User: What is the target, and where does the binder sit?

Expert: It is an outer membrane protein from Pseudomonadota, or possibly one domain of it. The binder, a nanobody, is modelled against a patch of strands and adjoining loops. Structures and effects alike come from computer predictions of the interface, with nothing measured in a lab.

User: Here are the sequences, each numbered sequentially rather than by an antibody scheme.

Target: MRTKIAAAWLAALVPFASLASTSIQIDARQNCLATVFGKVSNGASATFQLAPGRYVVSIASNNMSCSGGSLTNGCLIDTVMLQGGNGNSHWGVAINRPTVVDVPSTSGLFAYVSDDVCSDNTGQATLLIQTAY

Starting nanobody: EVQLLESGGGEVQPGGSLRLSCAASGFSFSFSDMSWYRQAPGKQREWVSTIHAQGKTKYAESVKGRFTISRDNAKNTLYLQMSSLRAEDTAVYYCATRIILIDGDSLETTSYWGQGTLVTVKP

Predicted complex (target, then binder):
């Protein structure tokens, strides 16, 4: 199985005739960056690119949790962090509701969940990105 | 440049209260997770509390129910309300944040720290 096919199929699965949308899967464990400093292992952000422009970004199908799929500790993960830019010119936005995001220039985009401990997280969410006119 | 300036430390009797503030500048405060750490004499710096960009809060077990973290995005200010203070809460308290740096095709974090504010709970 070619990794290029998976990435190309994601782009090709957006039939951009007139209204474009992109879906990015966020895994609560694999795409988690820990907020406690030190030697805690982190996952990796989800990476993708967008053309410069204005977008509406939202979260769909979210069942992410920071207590192994149990809500007994009240640990719902409802926010995806979205970052772009480079060096000292980075930008960021936290997504927990439909949010307008302006992408100022072509760069890699990074989406992740932020948590104190990533290893106990479960579930996924879909980050939905739609072109805004 | 990132700046974090803590204030509000001082001496207090056991059972007392203090409110710490951290004035922030040089980064997108409203989109950043903000944390308090503390370091007691002779001990390693320890995490106290985090408030996430969208308001969710987390606490170390040792301070749950006694400390409240909050933020005011309009003033770029982070707060820590400390109540029911104990001798073991004596420490220098630090405001901290992570800045996300993009290095090629990866995401790296750099931590920034304030100078700290001393809290002394009298014996």
């Amino acid at each position: 199985m070619r990794t290029k096919i998976a990435a190309a199929w994601l782009a090709a699965l957006v039939p951009f005739a007139s209204l474009a949308s992109t879906s990015i899967q966020i895994d609560a464990r694999q795409n988690c960056l820990a907020t406690v400093f030190g030697k805690v292992s982190n996952g990796a952000s989800a990476t993708f690119q967008l053309a410069p422009g204005r977008y509406v970004v939202s979260i769909a199908s979210n069942n992410m949790s920071c207590s192994g799929g149990s809500l007994t500790n009240g640990c719902l993960i409802d926010t995806v962090m979205l970052q772009g830019g480079n060096g000292n010119s980075h930008w960021g936005v936290a997504i927990n509701r439909p949010t307008v995001v302006d992408v100022p220039s072509t760069s890699g985009l990074f989406a992740y969940v932020s948590d104190d401990v990533c290893s106990d997280n479960t579930g996924q969410a879909t980050l939905l990105i739609q072109t805004a006119y | 440049e990132v700046q974090l300036l803590e204030s509000g430390g001082g001496e207090v009797q056991p059972g007392g209260s203090l409110r710490l503030s951290c004035a922030a500048s040089g980064f997108s405060f409203s989109f950043s997770d903000m944390s308090w750490y503390r370091q007691a004499p002779g001990k390693q710096r320890e995490w106290v509390s985090t408030i996430h960009a969208q308001g969710k809060t987390k606490y170390a077990e040792s301070v749950k129910g006694r400390f409240t973290i909050s933020r005011d995005n309009a003033k770029n200010t982070l707060y820590l309300q400390m109540s029911s203070l104990r001798a073991e809460d004596t420490a220098v308290y630090y405001c901290a944040t992570r800045i996300i740096l993009i290095d090629g095709d990866s995401l790296e974090t750099t931590s920034y720290w304030g100078q700290g504010t001393l809290v002394t709970v009298k014996p």

Each round mutates the template, the best binder so far. What happens with glycine in place of Arg98 and valine in place of Leu101, both in CDR3?

Expert: The pair is predicted to bind worse. Binder Arg98 lies against target Thr35 and Phe37 and hydrogen-bonds to Ser114 and the Ala34 backbone, while binder Leu101 only grazes target His90. Glycine removes that long side chain, a plausible cause, though the variant cannot be placed reliably.

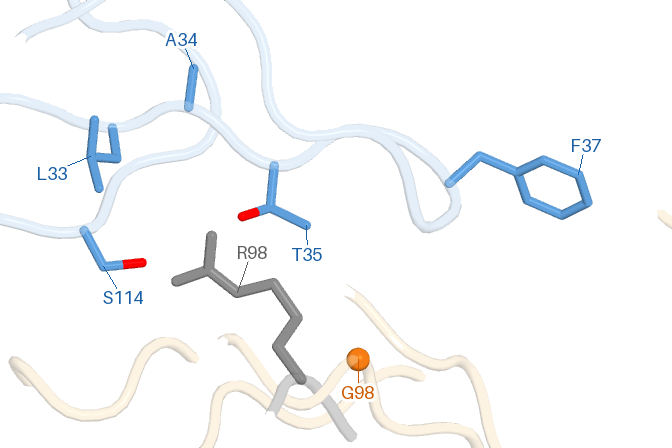
Glycine in place of Arg98 near target Ala34, Thr35, Phe37 and Ser114, with the old side chain gray, the new residue orange and the target blue. Only one of the repeated predictions is pictured each time, with dashes for its possible hydrogen bonds; the text counts only contacts that most of the models share.

User: And aspartate in place of Gln54, in CDR2, with glutamate in place of Arg98?

Expert: This is disfavored by the calculation. Binder Gln54 rests on target Thr79, Ala94 and Asn96. Both mutations add negative charge, which may suit a site containing Asp115 and Asp116 poorly, but the new geometry is uncertain.

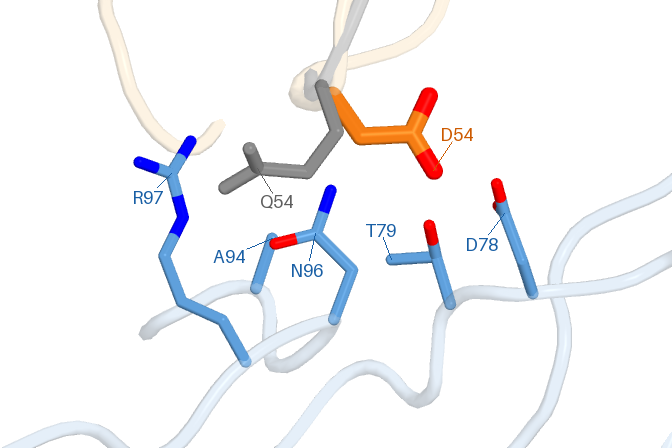
Aspartate in place of Gln54, overlaid on the template's pose near target Thr79, Ala94 and Asn96.

User: What about tyrosine in place of Ile102 and phenylalanine in place of Leu107, in CDR3?

Expert: The variant is predicted to bind more weakly. Binder Ile102 meets target Gly84, Gly85 and Phe110, and binder Leu107 meets target Phe110 and Tyr112. Larger rings might crowd this patch, though no dependable model shows it.

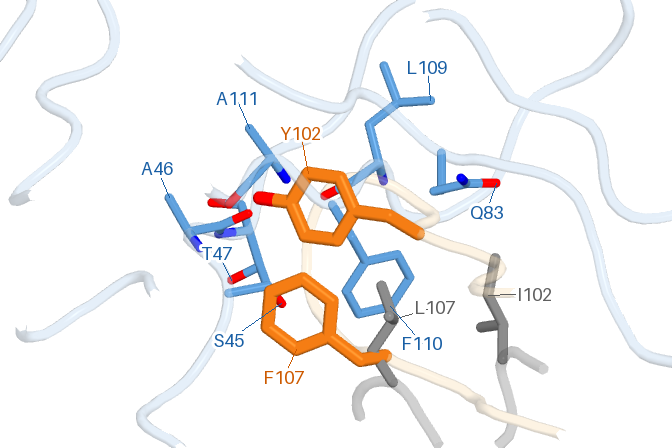
Tyrosine in place of Ile102 and phenylalanine in place of Leu107, overlaid on the template's pose near target Gln83 and Phe110.

User: How about tyrosine in place of Arg98 and leucine in place of Ile100, also in CDR3?

Expert: They are computed to be unfavorable. Binder Ile100 sits against target Gln83 and Tyr112, its backbone bonding to target His90. Leucine branches differently, and tyrosine lacks arginine's charge and flexibility. Either could matter, as the variant's placement is unresolved.

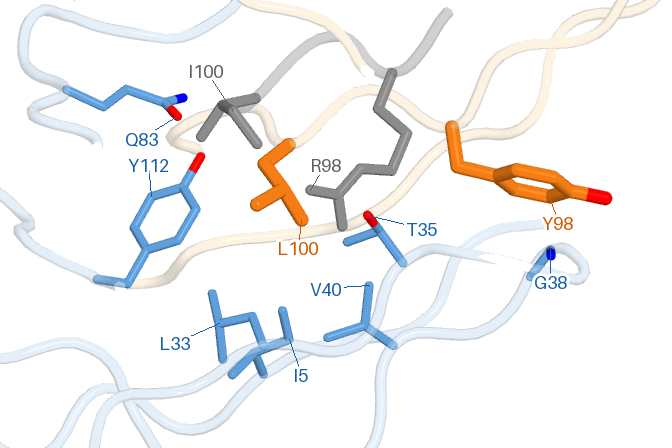
Tyrosine in place of Arg98 and leucine in place of Ile100, near target Thr35, Gln83 and Tyr112.

User: What does CDR2 do with tyrosine in place of His52 and glycine in place of Gln54?

Expert: This design is predicted to bind far more tightly and becomes the template. Where binder His52 only brushes the target, Tyr52 lies against target Ser114 and Asp115 and hydrogen-bonds to the Asp116 backbone. Binder Gly54 trades glutamine's packing for a backbone hydrogen bond to target Asn96. Binder Ala53 now reaches target Met81, and binder Lys58 gains a salt bridge to target Asp116, which binder Trp47 leaves. Tyrosine's reach and glycine's smallness may together seat the loop more closely.

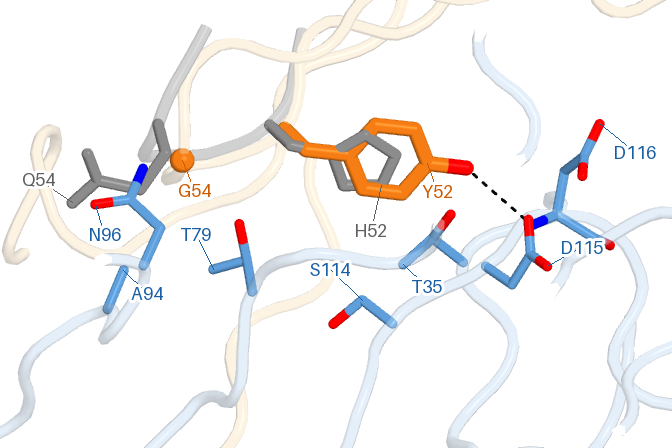
Tyrosine in place of His52 and glycine in place of Gln54, near target Asn96, Ser114, Asp115 and Asp116.

User: And threonine in place of Ile102 with phenylalanine in place of Leu107?

Expert: That combination is predicted to bind worse. Binder Thr102 keeps contact with target Phe110 and adds hydrogen bonds to Ser45 and Gln83. However, binder Phe107 leaves target Phe110 and Tyr112 for Leu33, and binder Ile100 loses target Tyr112. The polar gains perhaps fail to repay the disturbed hydrophobic packing.

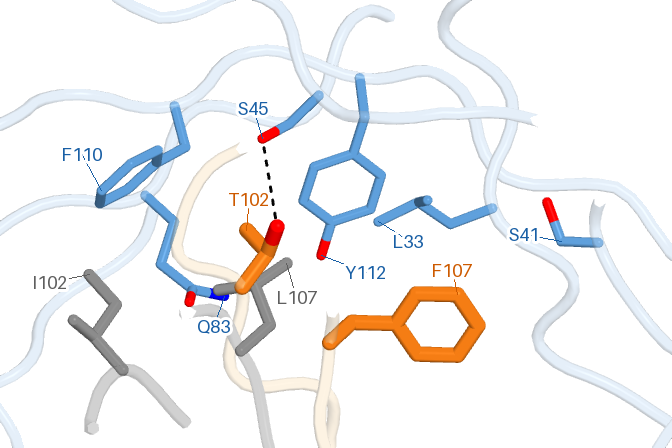
Threonine in place of Ile102 and phenylalanine in place of Leu107, with the template overlaid on the new pose near target Leu33, Ser45 and Phe110.

User: What about glutamine in place of Gly54 and arginine in place of Lys56, in CDR2?

Expert: Together they are disfavored by the calculation. Binder Gln54 touches target Thr79 and Ala94, but the bond to target Asn96 disappears, as does binder Ala53's contact with target Met81. Binder Arg56 only skims the surface, losing lysine's hydrogen bond to the target Leu76 backbone. Added bulk may lift the loop.

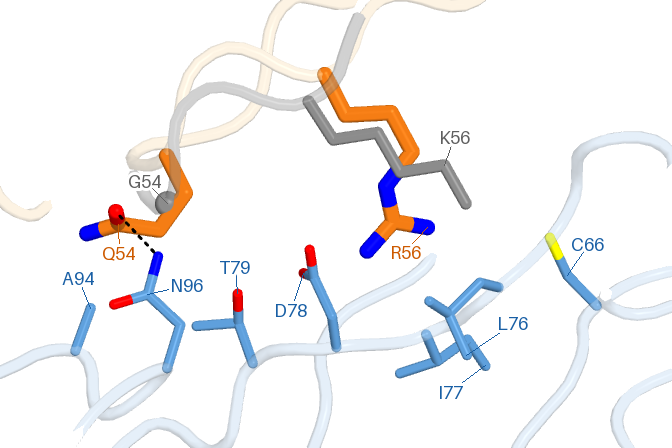
Glutamine in place of Gly54 and arginine in place of Lys56, near target Leu76, Thr79 and Asn96.

User: In CDR3, what of proline in place of Asp103 and aspartate in place of Ser111?

Expert: The pair is computed to be favorable, and both are carried forward. Neither old residue holds a stable contact. Binder Asp111 now meets target Phe37, while binder Pro103 hardly reaches target Asn86. Binder Ile102 leaves target Gly84 and His90, gains a backbone bond to target Gln83, and takes over target Tyr112 from binder Ile100. Proline may help by restricting the loop's shape.

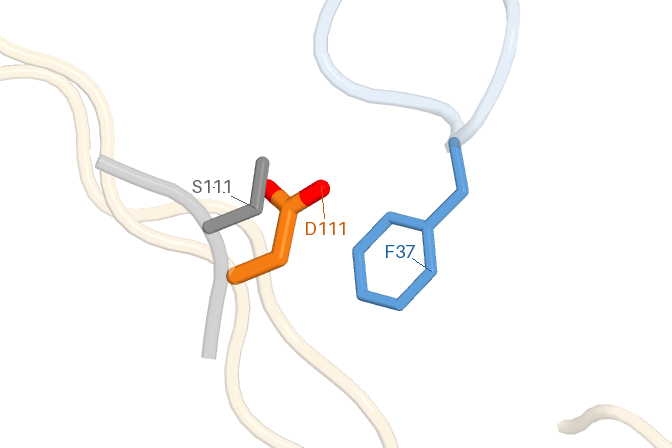
Aspartate in place of Ser111, beside target Phe37.

User: And asparagine in place of Gly54, with asparagine in place of Asp105 in CDR3?

Expert: This variant is predicted to bind much more weakly. Binder Asn54 hydrogen-bonds to target Thr79 but lacks glycine's bond to Asn96, and binder Asn105 loses a faint contact with target Phe110. The new hydrogen bond seems a poor substitute for glycine's close approach.

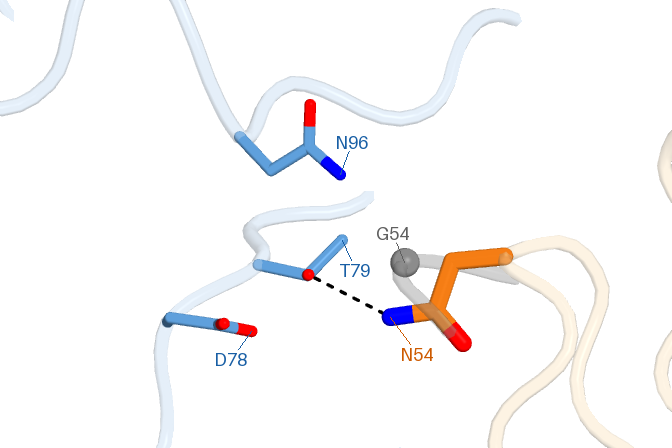
Asparagine in place of Gly54, near target Asp78, Thr79 and Asn96.

User: What happens with arginine in place of Lys56 and proline in place of Arg98?

Expert: The design is predicted to bind worse. Binder Lys56 has only glancing contacts in this template, whereas Arg56 forms a salt bridge with target Asp115 and bonds to the Ser114 backbone. But binder Pro98 keeps only target Thr35, losing Phe37 and the bonds to the Ala34 and Lys39 backbones, and binder Ala96 also loses target Phe37. Those losses probably outweigh the gain.

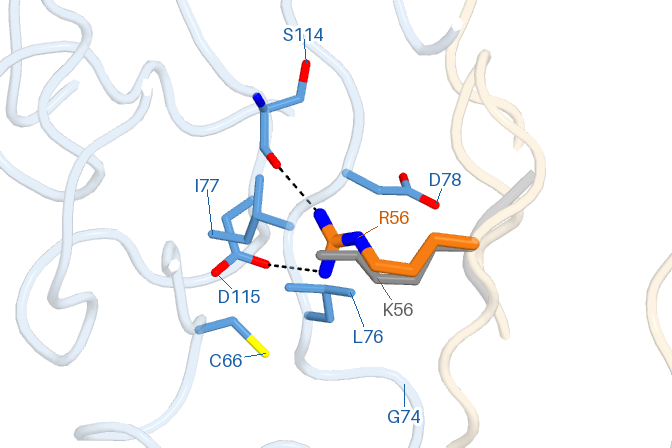
Arginine in place of Lys56, near target Leu76, Ser114 and Asp115.

User: How about asparagine in place of Lys58, in CDR2, and lysine in place of Thr97, in CDR3?

Expert: They are strongly disfavored by the calculation. Binder Lys58's salt bridges to target Asp115 and Asp116 give way to a hydrogen bond to Asp116, and binder Lys97 loses threonine's slight touch on target Phe37. Bonds from binder Asp33 to target Thr35 and binder Gly54 to target Asn96 also vanish. Lost charge pairing is a likely contributor.

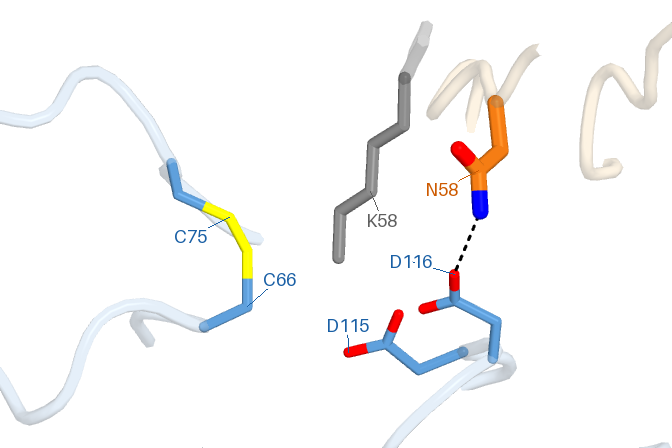
Asparagine in place of Lys58, near target Asp115 and Asp116.

User: And glutamine in place of Gly54, with arginine in place of Ile99 in CDR3?

Expert: This is computed to be highly unfavorable. Binder Gln54 exchanges the bond to target Asn96 for contact with Thr79. Binder Tyr52 stops packing against target Ser114, as does binder Ile102 against target Gln83. Bulk in CDR2 is again suspect. Binder position 99 has no lasting contact either way, so contacts cannot explain its share.

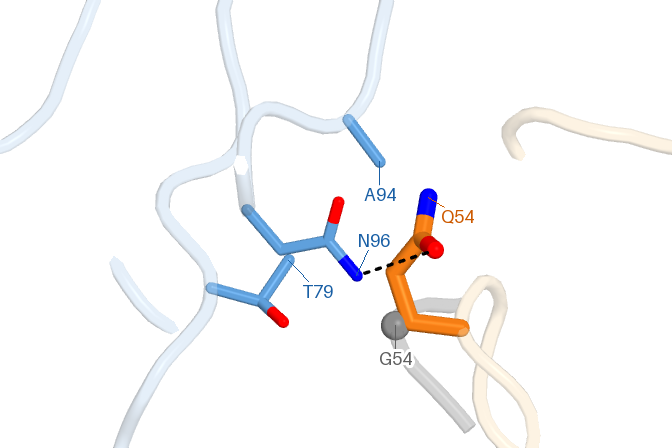
Glutamine in place of Gly54, near target Thr79, Ala94 and Asn96.

User: What about arginine in place of Lys56 with isoleucine in place of Thr57, its CDR2 neighbor?

Expert: The pair is predicted to bind better and joins the template. Replacing lysine's glancing contacts, binder Arg56 lies along target Gly74 and Ile77, bonds to the Ser114 backbone and forms a salt bridge with Asp115. Binder Tyr52 also gains a bond to target Asp115, while binder Ile57, unlike threonine, just grazes target Gly74. Arginine's broad charged tip seems useful, but it also appears in disfavored pairs, so context or isoleucine may matter.

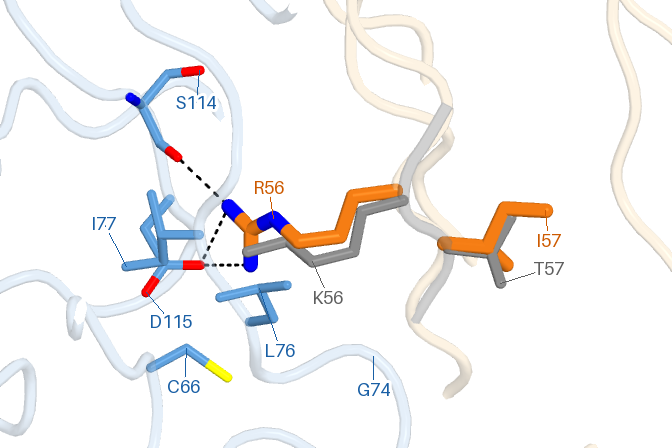
Arginine in place of Lys56 and isoleucine in place of Thr57, near target Gly74, Ile77, Ser114 and Asp115.

User: And glutamate in place of Asp33, in CDR1, with glutamine in place of Arg56?

Expert: That design is predicted to bind far worse. Binder Glu33 still touches target Thr35 but loses aspartate's hydrogen bonds to Thr35 and Ser114, perhaps because it is too long. The binder's neutral Gln56 gives up the salt bridge to target Asp115 and the bond to Ser114.

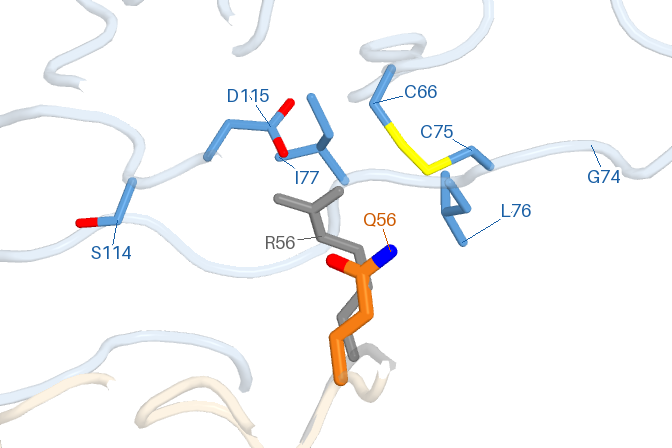
Glutamine in place of Arg56, near target Cys66, Leu76, Ser114 and Asp115.

User: What of leucine in place of Gly54 and tyrosine in place of Arg56?

Expert: These mutations are heavily disfavored by the calculation. No trustworthy arrangement emerges, but leucine plausibly obstructs the approach to target Asn96, and tyrosine cannot replace the salt bridge to target Asp115.

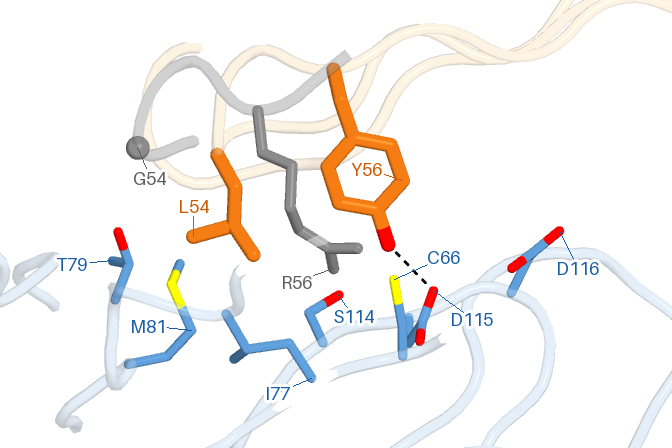
Leucine in place of Gly54 and tyrosine in place of Arg56, near target Thr79, Met81 and Asp115.

User: How about lysine in place of Arg56 and alanine in place of Lys58?

Expert: The variant is predicted to bind more weakly. Binder Lys56 now rests on target Leu71, and binder Ala58 on target Ser70 and Leu71. The salt bridges to target Asp115 and Asp116 are gone, along with binder Tyr52's bond to target Asp115. The new packing apparently does not compensate.

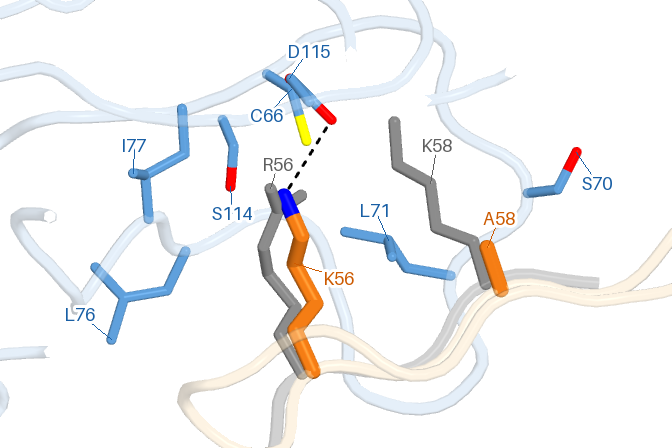
Lysine in place of Arg56 and alanine in place of Lys58, near target Ser70, Leu71 and Asp115.

User: Which design comes out best overall?

Expert: It is the one carrying Tyr52, Gly54, Arg56, Ile57, Pro103 and Asp111. It is predicted to bind far better than the start, with a confidently modelled interface.

Final nanobody: EVQLLESGGGEVQPGGSLRLSCAASGFSFSFSDMSWYRQAPGKQREWVSTIYAGGRIKYAESVKGRFTISRDNAKNTLYLQMSSLRAEDTAVYYCATRIILIPGDSLETTDYWGQGTLVTVKP

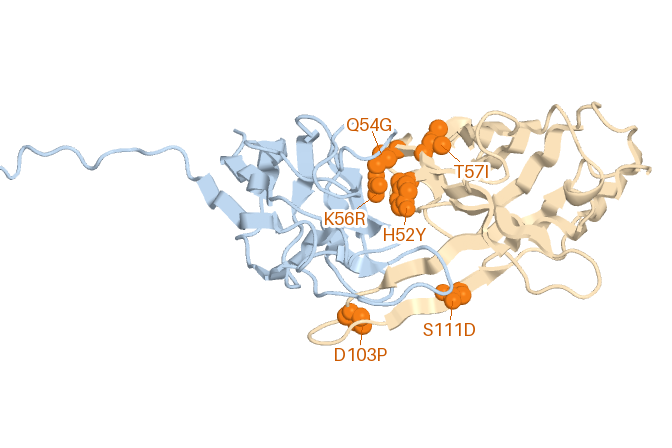
The whole final complex, with the target pale blue, the binder pale orange and side chains that differ from the start as orange spheres.

User: So what does this target want from a binder?

Expert: The mutations come in pairs, so individual preferences are inferences. In CDR2, the predictions favor Tyr52 and positively charged Arg56 and Lys58 around the target's Ser114, Asp115 and Asp116, with binder Gly54 bringing its backbone up to target Asn96.

They also favor keeping the binder's short Asp33 and long Arg98, which hydrogen-bond around target Thr35. Target Phe37 is surrounded by binder Ala96, Arg98 and Asp111 and framework Tyr37 and Trp113. Binder Phe31 covers the strands around target Met81 and Val93, while the binder's aliphatic Ile100, Ile102 and Leu107 together cover target Leu33, Phe110 and Tyr112.

The predictions argue against adding a side chain at binder position 54, removing positive charge at 56, 58 or 98, lengthening Asp33, or exchanging Ile102 and Leu107 for aromatic or polar residues. They favor designs that add contacts while preserving these anchors.